The target was a DUF309 domain-containing protein from Bacillales.

Target sequence: MYPQAYIDYLAEFHGARDYFECHEILEDHWKKDPPGERKLHWVGLIQLAVALYHQRRNNFAGAERLMANSIRILASEKDAVESLGLDYSRFIELLRRTHQKIEAHSPYESIMLPIADEALIKACRKQCEKKSYEWGANAAPDAFIIDKHRLRDRTEVIAERDKQIKRRKKSRG

Starting binder sequence: SKNRRRADKAEAPWVLTKVAIAHEILVEKYGPQDEAAFEDLIAEYLLEEKGLDYDEDQVREIIREYLRAIAAQ

This is the structural model for those sequences.
Amino acid sequence: MYPQAYIDYLAEFHGARDYFECHEILEDHWKKDPPGERKLHWVGLIQLAVALYHQRRNNFAGAERLMANSIRILASEKDAVESLGLDYSRFIELLRRTHQKIEAHSPYESIMLPIADEALIKACRKQCEKKSYEWGANAAPDAFIIDKHRLRDRTEVIAERDKQIKRRKKSRG
Amino acid sequence: SKNRRRADKAEAPWVLTKVAIAHEILVEKYGPQDEAAFEDLIAEYLLEEKGLDYDEDQVREIIREYLRAIAAQ
Repeated sequence: MYPQAYIDYLAEFHGARDYFECHEILEDHWKKDPPGERKLHWVGLIQLAVALYHQRRNNFAGAERLMANSIRILASEKDAVESLGLDYSRFIELLRRTHQKIEAHSPYESIMLPIADEALIKACRKQCEKKSYEWGANAAPDAFIIDKHRLRDRTEVIAERDKQIKRRKKSRG
Repeated sequence: SKNRRRADKAEAPWVLTKVAIAHEILVEKYGPQDEAAFEDLIAEYLLEEKGLDYDEDQVREIIREYLRAIAAQ
């Protein structure tokens, strides 16, 4: 059976189109393993979502680098991709087409990952129902979805780091 | 290279992912900055992350490569 985190990732990916949440879901799953046992195919799927996140925000250079790396990882992980219920050949072809669109600075368009296992589709649709998502929605994500992932504590951490960086630079003088 | 024993440190594909995320957050907060300023900001953001052991030299190299790609379009 598929990890619940993977089903949740697919539901966010195909429902809300919340690619930042896709990244957080799989990062948490990936981190549960010790560093030497963490699976690269999770990183490849995270990079896919983050690439689309950047494309949608018109950061095409960032999107391109992430998509290129995602393809490199996932193409080398055929057995893992198939074990995740994806049609490997159609999946890699879809990613390569998406990469070409990013290189051309094409605007974001939603994509559907080629899930070959109907049991996985059924599980993902059920998760979408729980979340009140429409599976396969074309809805463009908005700044609200992106903004909900910026926590005040992260802002405070960055501000504290900024103060420490400025303090270091002054003390070198 | 087969440095599996270096798996205690964050792998390069993961570092790239976090650099891209951190850059977006910091661009929104501070607006455009020169590459040296962004390198310092992104490196501090990543190196203070709990639960991961980042190699500072690797992190900074990946940041510089990423920022050059952004600048070159």

All structures and outcomes here were computed, not measured in an assay.

## Step 1: P13I and E28Y

P13I and E28Y were evaluated together, and this binder was predicted to bind far more weakly than the parent sequence. Binder P13 had rested against target I73, its backbone hydrogen-bonded to Q47, while binder E28 had formed salt bridges with target R57 and R150. The variant could not be placed reliably, so neither replacement could be singled out. Both were dropped.

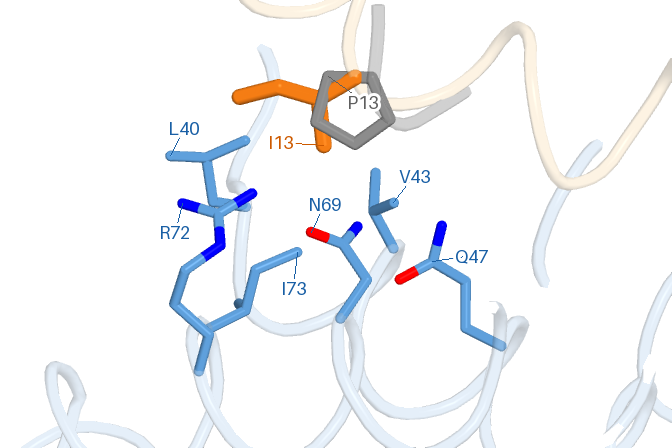
P13I, with the old side chain gray, the new one orange, and target residues including Q47 and I73 blue. Only one of the repeated predictions is pictured each time, with dashes for its possible hydrogen bonds; the discussion ignores those that don't recur across predictions.

## Step 2: E11V

For E11V, the predicted outcome was essentially no change. Binder E11 had lacked a stable partner, and valine only grazed target W30, apparently burying too little surface to matter. E11 stayed.

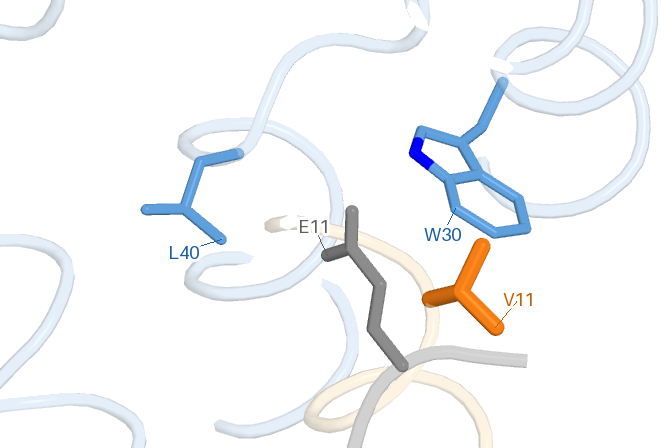
E11V with target W30 and L40.

## Step 3: K29L

Following K29L, the binder was expected to bind far less tightly. Binder K29 had lain against target I158. Leucine might seem suited to that nonpolar neighbour, but no dependable binding arrangement emerged, leaving the loss unexplained. K29 was retained.

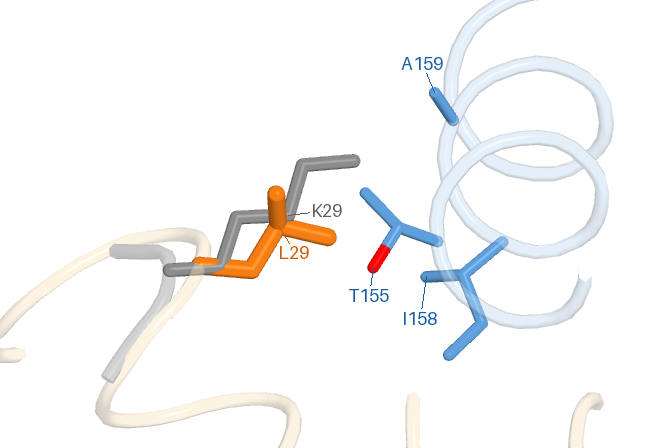
K29L with target T155, I158 and A159.

## Step 4: I25E

I25E gave a binder predicted to bind far more strongly than the parent sequence. Binder I25 had only brushed target R150, whereas glutamate leaned on target H149 and hydrogen-bonded to it. The binder also shifted, and its W14 gained a hydrogen bond to target E27. An acidic hydrogen-bond acceptor probably suited this histidine and arginine patch better than a hydrocarbon did. This variant became the parent sequence.

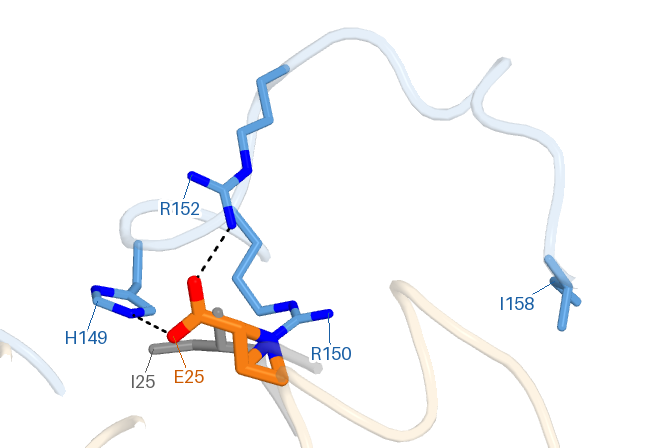
I25E with target H149, R150 and R152.

## Step 5: E25W and K50D

The computed outcome of E25W with K50D was a large loss. Binder W25 touched target H149 and I158 but lacked glutamate's hydrogen bond, and the binder moved. K50D removed a positive charge near target K31, which should have eased repulsion. This suggested that position 25 was responsible, although neither replacement was tested alone. Neither was kept.

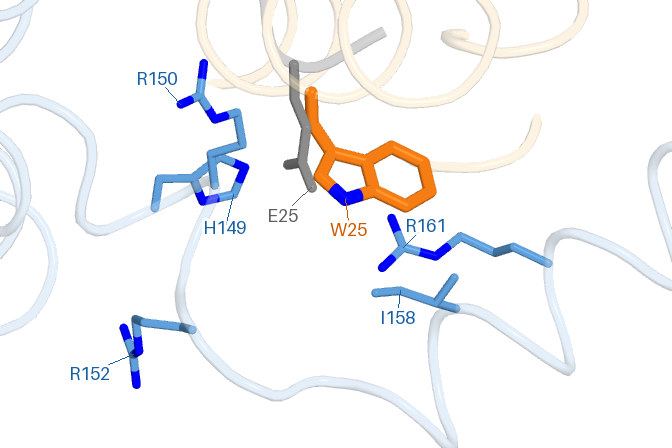
E25W with target H149, R150 and I158.

## Step 6: E24R

After E24R, the binder was expected to hold the target less tightly. Binder E24 had formed a salt bridge with target R57 and a hydrogen bond with H54. Arginine reached the backbone of R57 but preserved neither interaction, suggesting a preference for negative charge here. E24 remained.

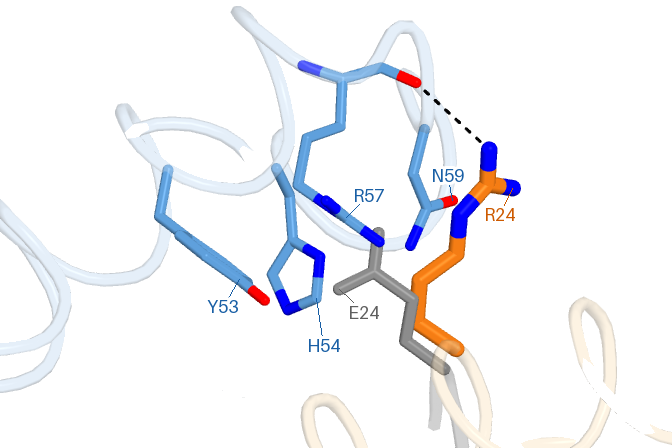
E24R with target H54, R57 and N59.

## Step 7: E28K

With E28K, modelled binding was much weaker than for the parent sequence. Binder E28 had paired with target R57 and R150. Lysine removed both salt bridges and set a positive charge beside R57, probably turning attraction into repulsion. New contacts elsewhere did not compensate, and the replacement was discarded.

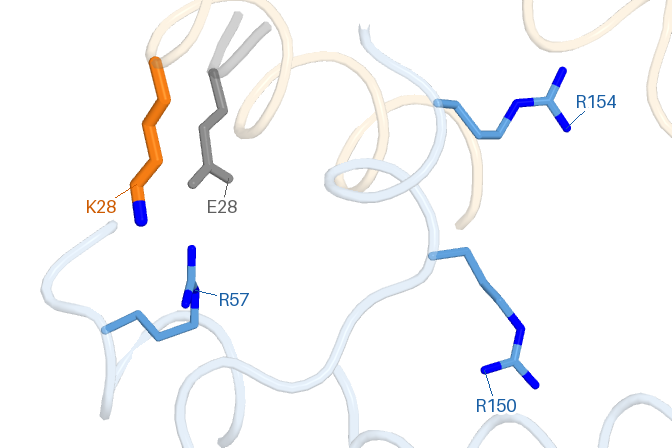
E28K with target R57, R150 and R154.

## Step 8: K9R

K9R left predicted engagement of the target about the same. Both lysine and arginine at this binder loop position merely skimmed target L40, so the exchange preserved the charge and added little. K9 was kept.

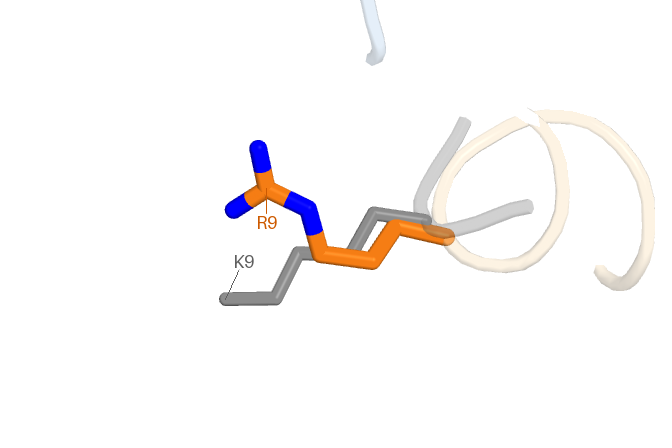
K9R, with no target residue close enough to be drawn.

## Step 9: A10V and I21K

Following A10V and I21K, the binder was predicted to bind far less tightly. Binder A10 had touched target L40, and binder I21 had nestled against target H23 and V50. Burying lysine's charge could be costly, as could crowding from valine, but the modelled complex was too uncertain to show either. Both were dropped.

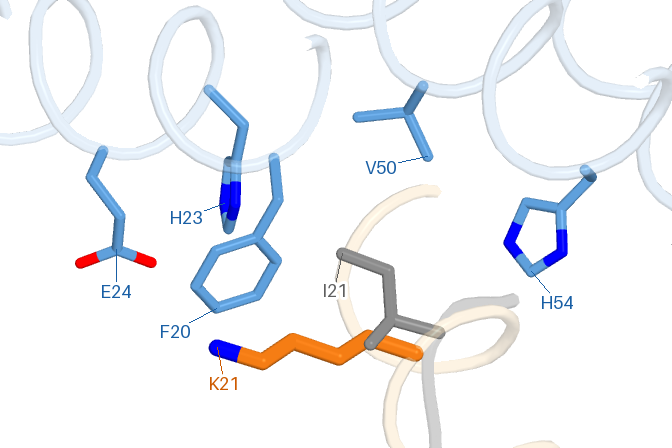
I21K with target F20, H23 and V50.

## Step 10: Y66Q

Y66Q produced a binder computed to bind much more weakly than the parent sequence. Y66, on the binder's third helix, had lain against target R65, whereas glutamine found no lasting contact. Binder A69 also lost touch with R65. The broad aromatic ring probably offered a surface that glutamine could not supply, and Y66 stayed.

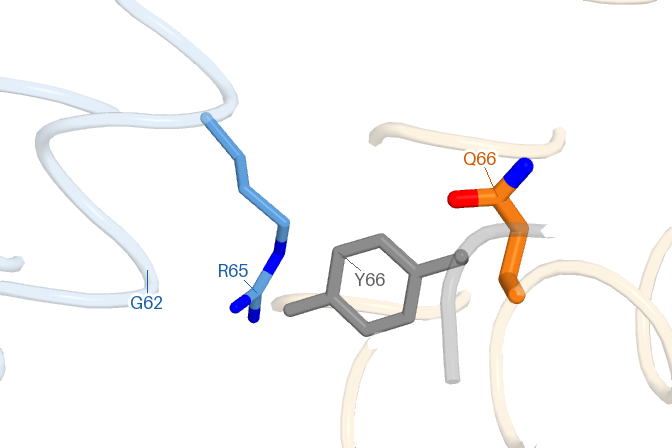
Y66Q with target G62 and R65.

## Step 11: T17M and A69E

The predicted result of T17M with A69E was a large loss. At binder position 17, methionine reached more of the target, including H23, I46 and L66, but gave up threonine's hydrogen bond to target Q47. Binder E69 added a salt bridge to target R65. The missing hydrogen bond or methionine's bulk may have outweighed these gains, though the two replacements were not separated. Neither was carried forward.

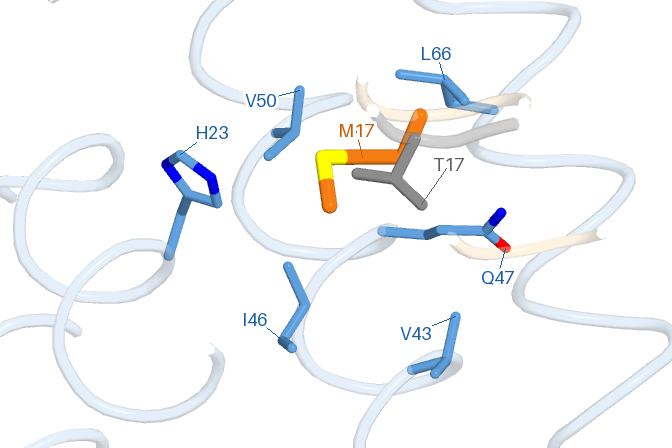
T17M with target H23, I46, Q47, V50 and L66.

## Step 12: Y30V and E48Q

After Y30V and E48Q, the binder was expected to bind about as tightly as the parent sequence. Binder Y30 had hydrogen-bonded to target D162 in the starting design, but by now neither position engaged the target consistently, before or after replacement. That fitted the neutral result, and the parent sequence stood.

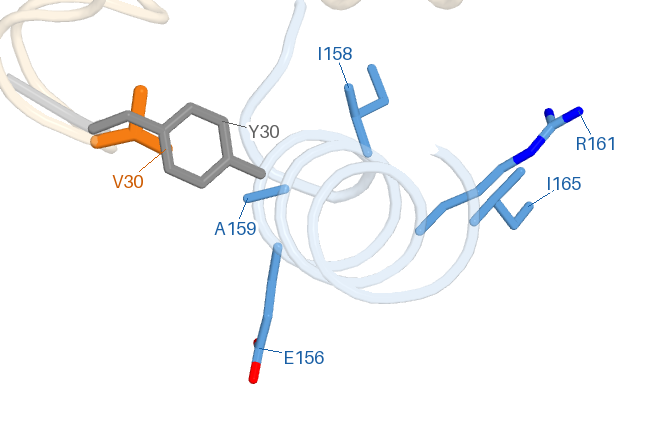
Y30V with target I158, R161 and I165.

## Step 13: Y30Q

Y30Q was evaluated, and this binder was predicted to bind more weakly than the parent sequence. Neither tyrosine nor glutamine held a persistent contact with the target, so the contacts did not explain the decline. The replacement was set aside.

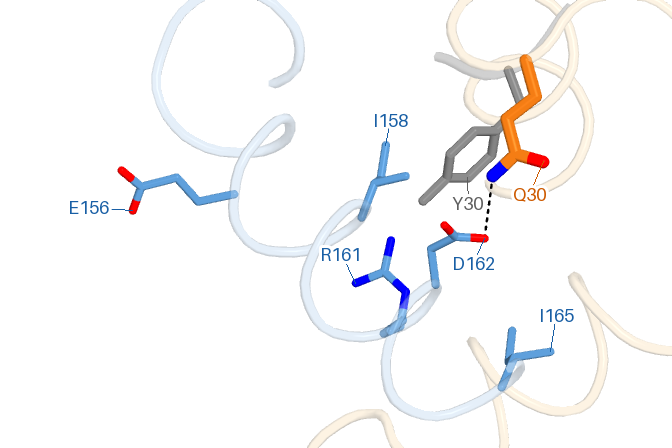
Y30Q with target I158, R161 and D162.

## Step 14: E11D and Y30L

The computed outcome of E11D with Y30L was an improvement. Binder E11 had only grazed target W30, whereas the shorter aspartate settled against it and formed a salt bridge with target R38. Nearby, binder D8 gained a hydrogen bond to the backbone of target G36. Binder L30, like tyrosine, had no regular partner. The contacts pointed toward a better-placed charge at position 11, but a contribution from leucine could not be excluded. Both replacements entered the parent sequence.

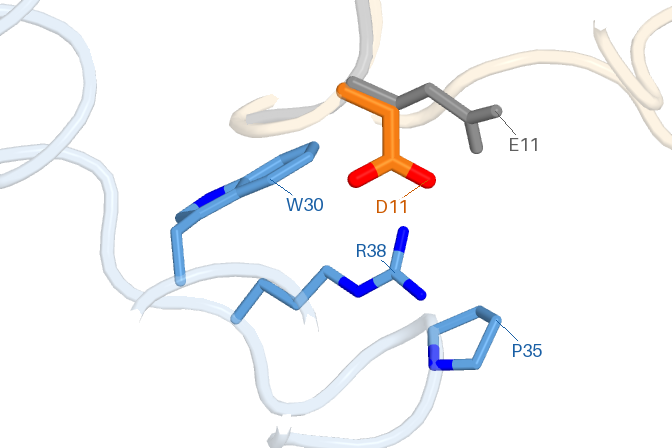
E11D with target W30, P35 and R38.

## Step 15: W14Q

Following W14Q, the binder was expected to bind less tightly. Binder W14 had spanned target E27, W30, K31 and V43. Glutamine preserved the hydrogen bond to E27 but no longer reached K31. The binder shifted, and its K9 and A10 lost contact with target L40. The large ring probably helped seat this end of the helix, and W14 was retained.

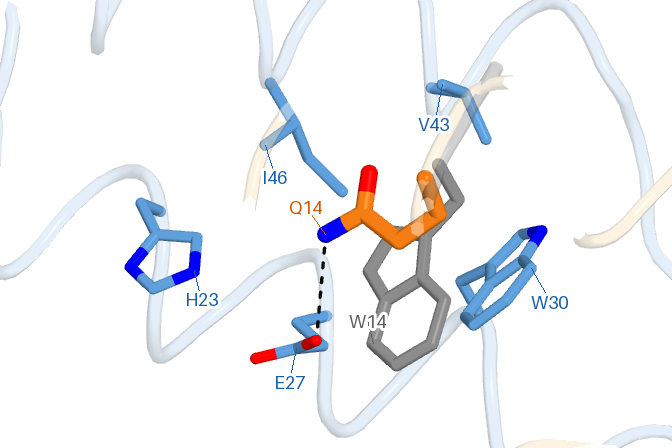
W14Q, with the old binder laid onto the new pose, beside target E27, W30, V43 and I46.

## What the target favored

The best design carried E11D, I25E and Y30L, and was predicted to bind far more strongly than the start.

Final sequence: SKNRRRADKADAPWVLTKVAIAHEELVEKLGPQDEAAFEDLIAEYLLEEKGLDYDEDQVREIIREYLRAIAAQ

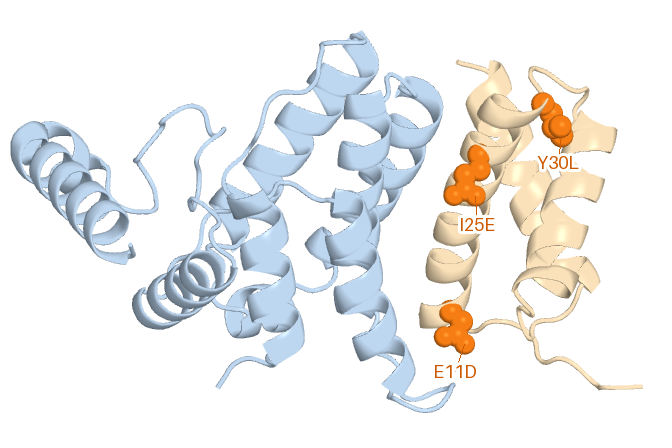
The final complex, with the target pale blue, the binder pale orange and side chains that differ from the start as orange spheres.

The predictions favored an interface carried mainly by the binder's first helix. Its acidic E24 and E28 suited the positive surface around target R57. Glutamate was also strongly preferred at binder position 25, although its contact with target H149 did not persist in the final model. Earlier in the helix, the favored side chains were a large aromatic at 14, a small hydrogen-bonding threonine at 17 and a nonpolar isoleucine at 21, with A10 and P13 retained. Of these, only position 14 was tested alone. Binder D11, facing target R38, was favored in combination with L30, and aromatic Y66 supported the interface from the third helix.

The predictions argued against positive charge at binder positions 24 and 28, glutamine at 14, 30 or 66, and leucine at 29. The paired steps also cautioned against burying a charge at 21, or trading a hydrogen bond at 17 or 25 for greater bulk.